The target was an RGS domain-containing protein from Spiruromorpha: MRNIHAEENLRFWESIIEFKQTKNKSPAMLNMGRNIQKQYLVEGAHNEVIYFCHSGVRQLIEKRINEKDVDSTLFDEAVKHVEQVLRNDPYVRFLQSTEYNDLLAKLK

The starting design was a helical minibinder of 87 residues: SLEELIQELRDAEREASQRLIDIYKRTGLMDAAEEAAKAGASTLAEVVDAVLEKASDKNKLEIYMEIYRSMGKIERLVARILKRLNQ

The two are predicted to dock like this:
């Protein structure tokens, strides 16, 4: 199974949960937000999360970070997109797939 | 042998289902899972979908992490079984 895409989405989401545990609007939260952006949201990043690279979500996060307008909601819209990707991801589809269900039918 | 692969697949599915049920119990989502089953959800995916609609972001992440942890083994077992059936 190709895990690179799903793994990066899960790591991104996990980092955001940790980010939300930081003191709201603190300098530490700003630094964590910058690190998450650099690691996951910059085009060409090693761990780039792909599916919203052309949406306004990436640009809004960048603008807010540049203006130091950072609070616990910074990545909320990005998380919604990640969940949609994960929900429609191959594992859920595999359990519903004709390949899997045909195999179960053949094996009784 | 094919029989061993079939048993490994059944065991992997049972283990994945039990781990998800354990998550539902720890996170207070078992009522949502039972509600989905009563409404006609019959597959693991259908129950998971219903549970995710009620889960917090932290609980959703835990559920998705378990799904992806188990998927590679199940897919590999299915592929090996299908290869044996085509010999």
């Amino acid at each position: 199974m190709r895990n690179i895409h799903a793994e990066e989405n899960l790591r991104f989401w996990e980092s955001i949960i940790e980010f939300k545990q930081t003191k709201n609007k603190s300098p530490a939260m700003l630094n964590m937000g910058r690190n998450i952006q650099k690691q996951y949201l910059v085009e060409g990043a090693h761990n780039e999360v792909i599916y919203f690279c052309h949406s306004g979500v990436r640009q809004l996060i960048e603008k807010r970070i540049n203006e130091k307008d950072v609070d616990s909601t910074l990545f909320d819209e990005a998380v919604k997109h990640v969940e949609q990707v994960l929900r429609n991801d191959p594992y859920v589809r595999f359990l519903q797939s004709t390949e899997y269900n045909d195999l179960l039918a053949k094996l009784k | 042998s094919l029989e061993e692969l079939i048993q490994e697949l059944r065991d992997a599915e049972r283990e994945a289902s039990q781990r998800l049920i354990d998550i539902y119990k720890r996170t207070g989502l078992m009522d949502a899972a039972e509600e989905a089953a009563k409404a006609g959800a019959s597959t693991l995916a259908e129950v998971v979908d219903a549970v995710l609609e009620k889960a917090s972001d932290k609980n959703k992440l835990e559920i998705y992490m378990e799904i992806y942890r188990s998927m590679g083994k199940i897919e590999r077992l299915v592929a090996r079984i299908l290869k044996r059936l085509n010999q």

The site on the target was largely helical. It included L10, W13, I17, V79 and L86, with the charged E14, K20, E83 and R87, and continued along an aromatic and aliphatic stretch from Y91 to L107. All structures and binding effects described here were computed, and none was measured.

Each mutant of the binder was compared with the parent sequence, the best design at that point, and its mutations were kept only if it ranked better. The starting design could not be placed on the target with confidence, so its contacts were unknown.

The first mutation, D49N, replaced a carboxylate in helix 3 with a neutral amide. Predicted affinity stayed about the same, and the binding mode remained undefined.

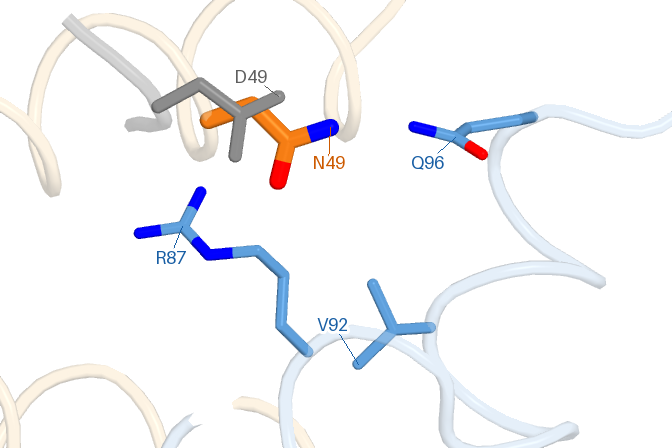
D49N is shown near target R87, V92 and Q96, with the old side chain gray, the new one orange and target residues blue. The close-ups each come from a single predicted structure, whose polar contacts are dashed; the text goes by what most predictions agree on, which may be fewer bonds.

I6W put an indole in helix 1, while Y68L removed an aromatic ring from helix 4. The pair ranked worse, with no reliable contacts to explain why.

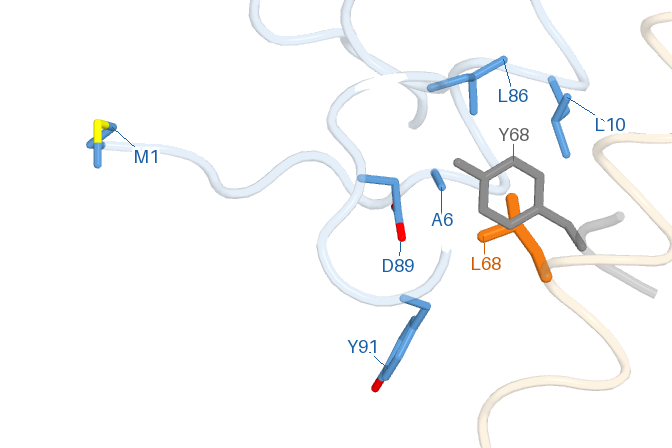
Y68L is shown near target L10, L86 and Y91.

E13T in helix 1 removed a negative charge, and K60E in helix 4 reversed a positive one. Together they were predicted to diminish binding, and the binder's placement stayed uncertain.

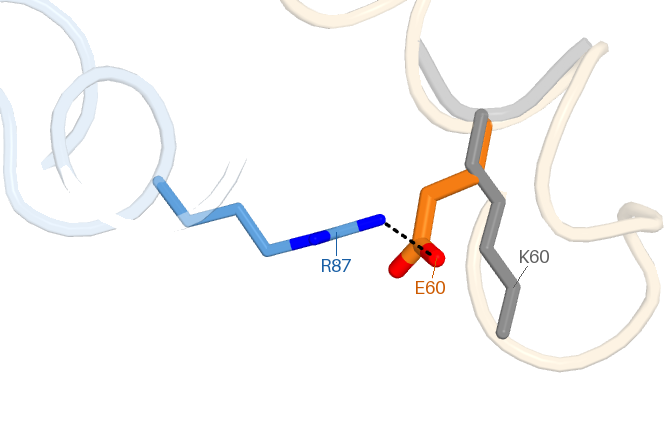
K60E appears near target R87, with the old binder laid onto the new pose.

Y68W and G72Y added aromatic bulk on successive turns of helix 4. Predicted affinity fell, and the larger rings brought no well-defined interface.

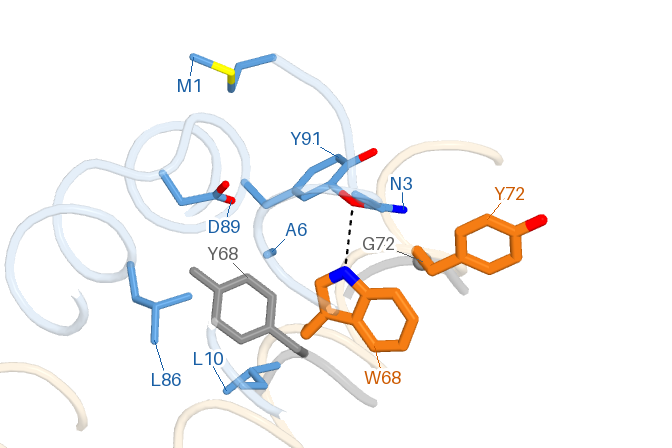
Y68W and G72Y appear with target A6, L10 and Y91.

The next mutant combined L52E in helix 3 with Y68R, M71V and I81V in helix 4, introducing two charges and shortening two nonpolar side chains. It ranked worse, again without a trustworthy structure to interpret.

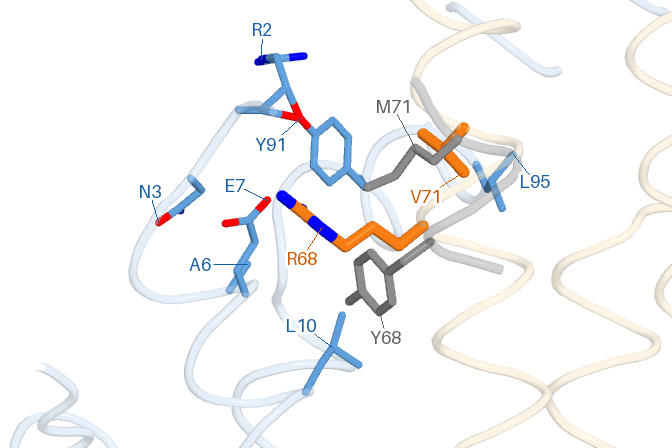
Y68R and M71V appear with target E7, Y91 and L95.

Y64P, I67L, Y68F and I74Y all lay along helix 4. They were predicted to destabilize the complex. Proline may have disturbed the helix, but the binding mode was unresolved and no mutation could be singled out.

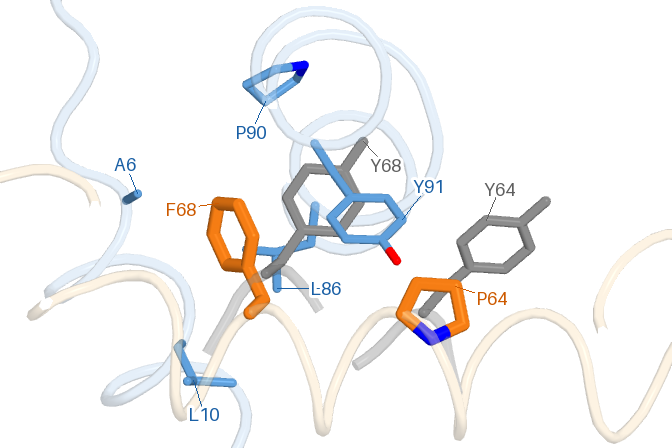
Y68F and Y64P appear near target L10, L86 and Y91, with the old binder laid onto the new pose.

D57L exchanged an aspartate in helix 4, whose partners were unknown, for a nonpolar side chain of similar shape. The mutant ranked better and became the parent sequence. The binder now had a well-defined position, with L57 nestled against target W13, I17, K20 and V79 and its backbone hydrogen-bonded to W13. This mostly hydrophobic patch probably favored leucine because burying a carboxylate carries a high desolvation cost.

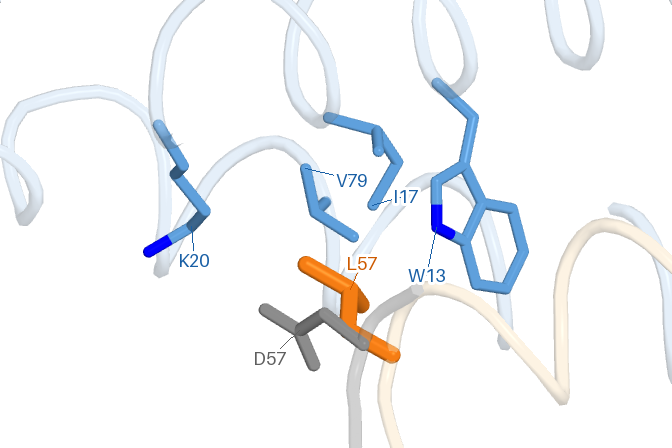
D57L is shown with target W13, I17, K20 and V79.

L52Q was next paired with E75M. Binder L52 only grazed target R87, while E75, in helix 4, lay against target Y91 and hydrogen-bonded to it. Predicted affinity fell. Q52 remained peripheral, and M75 touched target Y91, F94 and L95. Helix 1 gained contacts, but binder T43, A45 and D49 lost theirs with target N101, L95 and Q96, respectively, suggesting a disturbance around helix 3.

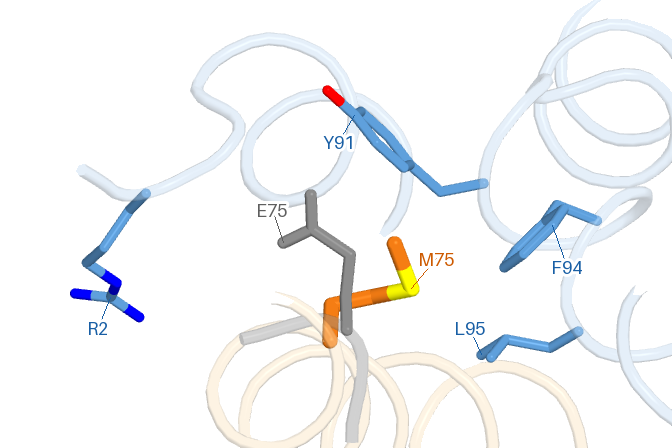
E75M is shown with target Y91, F94 and L95.

T43R, K58D, K60E and V78L were introduced together. The binder's loop residue T43 had touched target N101, K58 had met target I17, and V78 had rested on target F94, Y100 and L103. Binder K60 had lain against target W13 and formed a salt bridge with E83. The mutant ranked far worse and could no longer be placed reliably. Repulsion between the new E60 and target E83 was one plausible cause.

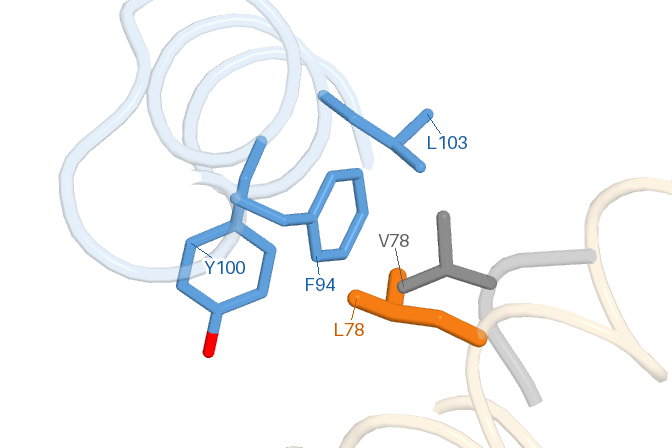
V78L is shown with target F94, Y100 and L103.

Y64D replaced a tyrosine that sat among target W13, E83, L86 and R87, hydrogen-bonding to E83 and R87. Predicted affinity fell sharply, and the defined binding mode disappeared. Aspartate probably imposed two penalties, removing a broad packing surface and bringing negative charge near target E83.

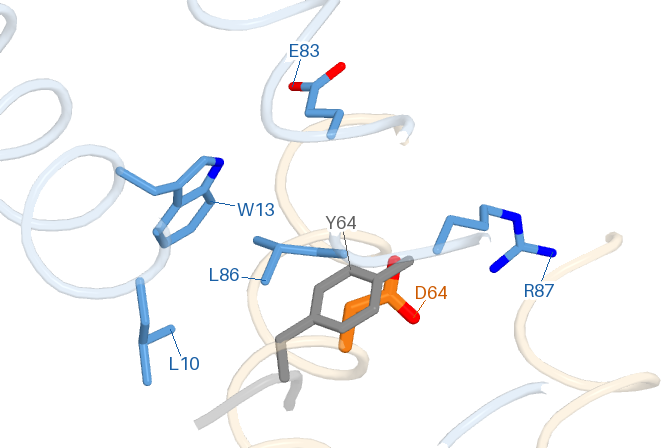
Y64D is shown with target W13, E83, L86 and R87.

E75M was then made alone, altering the glutamate that hydrogen-bonded to target Y91. It was predicted to boost binding and was carried forward. Methionine spread across target Y91, F94 and L95, and this nonpolar contact apparently outweighed the lost hydrogen bond. Among other shifts, binder E13 gained a hydrogen bond to target Y100. The result implicated L52Q in the earlier double mutant's decline, although position 52 scarcely met the target.

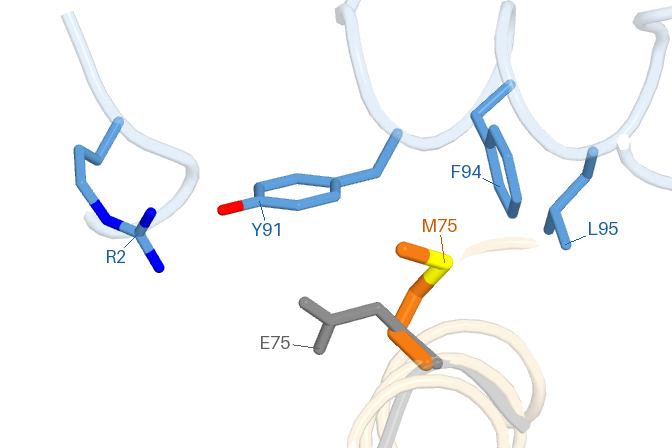
E75M appears beside target Y91, F94 and L95.

R10Y, K60Y, M71F and V78W installed four aromatic residues. In the parent sequence, R10 hydrogen-bonded to the backbone of target L107, K60 paired with target E83, M71 touched target Y91, V92 and L95, and V78 met target F94 and Y100. The combination was predicted to destabilize the complex severely, and no dependable placement remained. Crowding or loss of the salt bridge may have contributed.

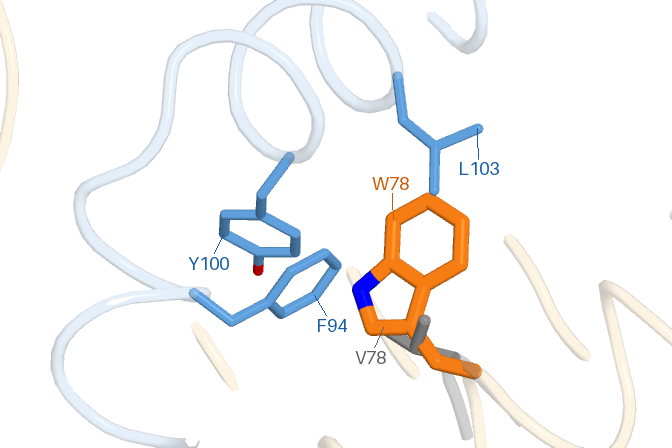
V78W appears near target F94, Y100 and L103, with the mutant laid onto the earlier design's pose.

M71G removed the side chain that lay on target Y91, V92 and L95. This mutant ranked worse. Glycine only brushed target Y91 and L95, and binder M75 also lost contact with L95. Reduced packing and glycine's low helix propensity were plausible costs in this background.

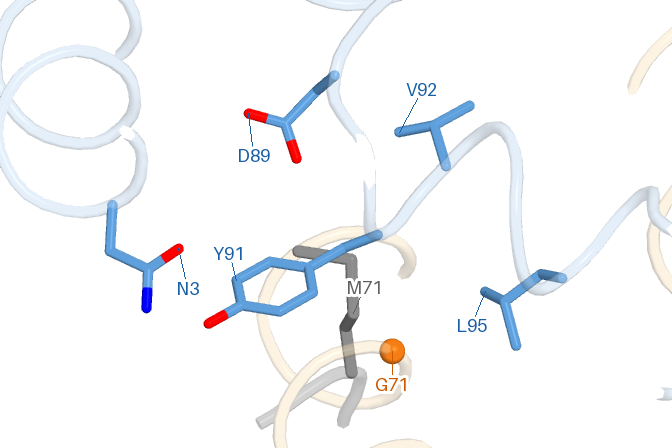
M71G is shown with target Y91, V92 and L95.

M65R placed a positive charge in helix 4 where methionine had touched target L10. Predicted affinity was essentially unchanged, so the parent sequence stood. Arginine kept that contact, hydrogen-bonded to the backbone of target L10 and formed a salt bridge with target E14. The cost of desolvating these groups may have offset their attraction.

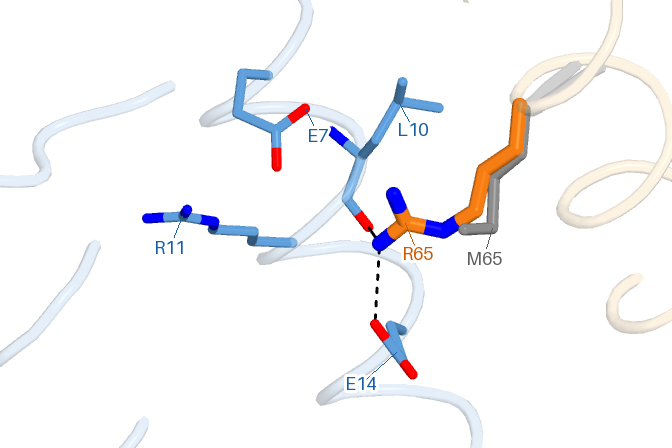
M65R is shown with target L10 and E14.

Y64E revisited the tyrosine, which now contacted target W13, E83 and L86 and hydrogen-bonded to E83. The mutation was predicted to diminish binding greatly, and the binder's position became uncertain. Despite its longer reach, glutamate seemed to share aspartate's drawbacks of no ring and an acidic neighbor.

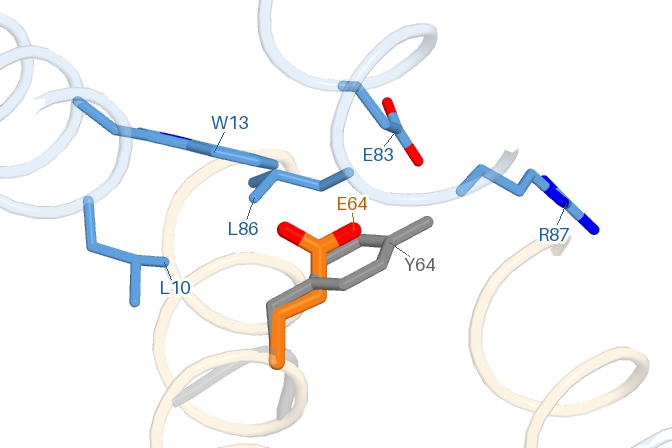
Y64E appears near target W13, E83 and L86, with the mutant laid onto the earlier design's pose.

L57K substituted lysine for the leucine among target W13, I17, K20 and V79. It ranked far worse, leaving no credible binding mode. Both aspartate and lysine had now fared worse than leucine, suggesting that this patch disfavored charge of either sign.

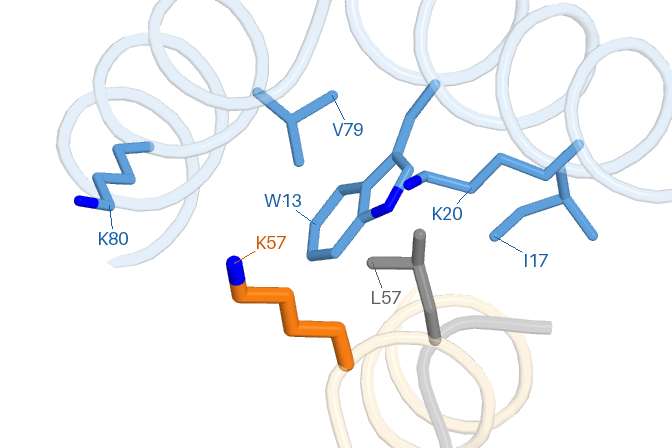
L57K is shown with target W13, I17, K20 and V79.

Y64T put a small, neutral hydroxyl side chain in place of the phenol beside target W13, E83 and L86. Predicted affinity fell steeply. Threonine still touched target W13 and L86 but no longer engaged E83, and binder V78 lost contact with target F94. Negative charge was therefore unlikely to be the only difficulty at position 64, where tyrosine's size and reach appeared to matter.

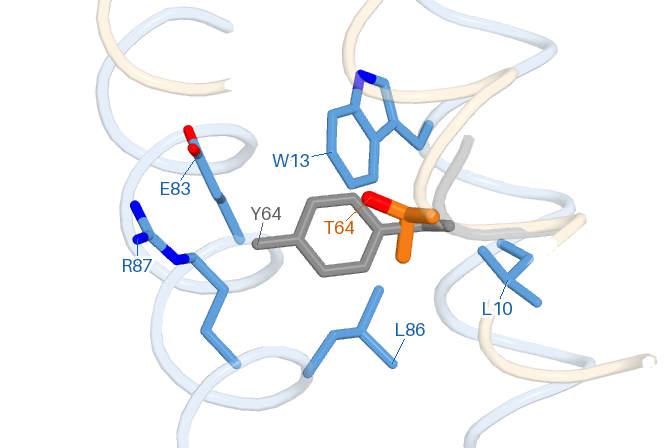
Y64T is shown with target W13, E83 and L86.

Another mutant combined R10W, M65R, I67L and M71G. Binder R10 had hydrogen-bonded to the backbone of target L107, M65 had touched target L10, I67 had grazed target V92, and M71 had covered target Y91, V92 and L95. The set was predicted to stabilize the complex, and all four mutations were retained. W10 lay against target L104 and K108, R65 formed a salt bridge with target E14, and L67 settled onto target V92. Binder Y68 traded contacts with target L86 and V92 for E7 and Y91, while G71 made little contact. Since M71G alone had ranked worse and M65R had been neutral, the other changes may have compensated for glycine or used the space it left, but their contributions were not separated.

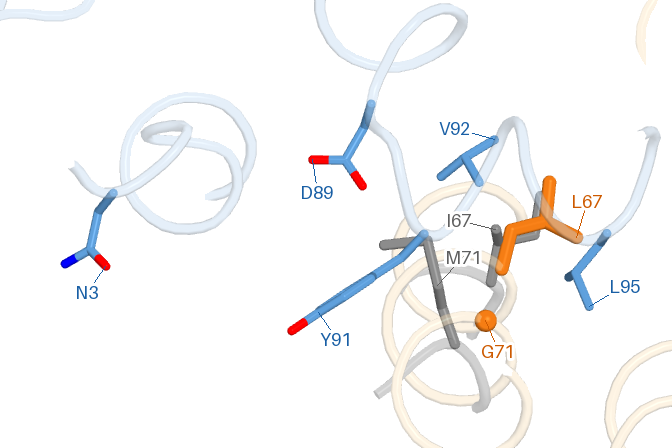
M71G and I67L appear with target Y91, V92 and L95.

V48A and K58A trimmed a helix 3 valine with no persistent target contact and a helix 4 lysine that touched target I17. Predicted affinity rose, and both were kept. A58 still met target I17, while A48 remained without a steady partner. Binder L44, A45 and L67 all gained contact with target L95. A small repacking of the helices could explain this, though neither mutation was tested alone.

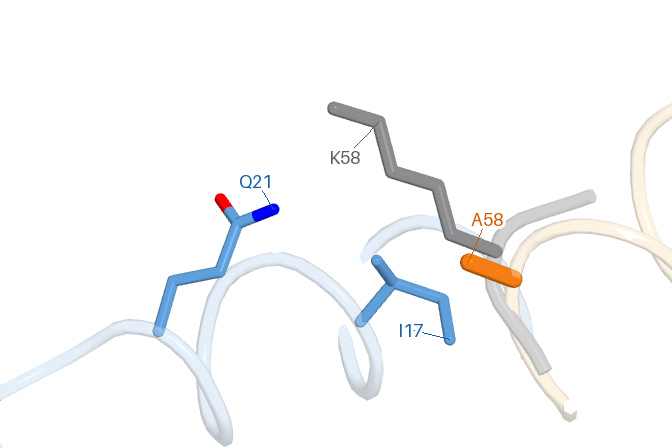
K58A is shown with target I17 and Q21.

This last mutant was the best design overall. It carried R10W, V48A, D57L, K58A, M65R, I67L, M71G and E75M, had a confidently predicted interface and ranked far better than the start.

Its sequence was: SLEELIQELWDAEREASQRLIDIYKRTGLMDAAEEAAKAGASTLAEVADAVLEKASLANKLEIYRELYRSGGKIMRLVARILKRLNQ

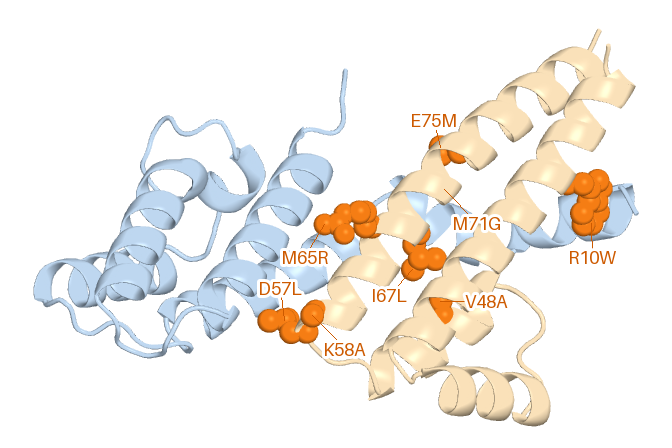
The final complex is shown with the target pale blue, the binder pale orange and side chains that differ from the start as orange spheres.

For this target, the predictions favored a binder that laid a largely hydrophobic face of helix 4 along the site. The clearest preferences were leucine at 57 against target W13, I17 and V79, tyrosine at 64 against target W13, E83 and L86, and methionine at 75 against target Y91 and F94. Binder L61, L67, Y68, I74 and V78 extended that face, while W10 reached target L104 and helix 3 met target L95. Binder K60 and R65 complemented target E83 and E14, although R65 alone brought no predicted gain, and glycine at 71 was favored only in combination. The predictions argued against charge at 57, small or acidic residues at 64 and glutamine at 52, and, less specifically, against the combinations that replaced K60 or Y68.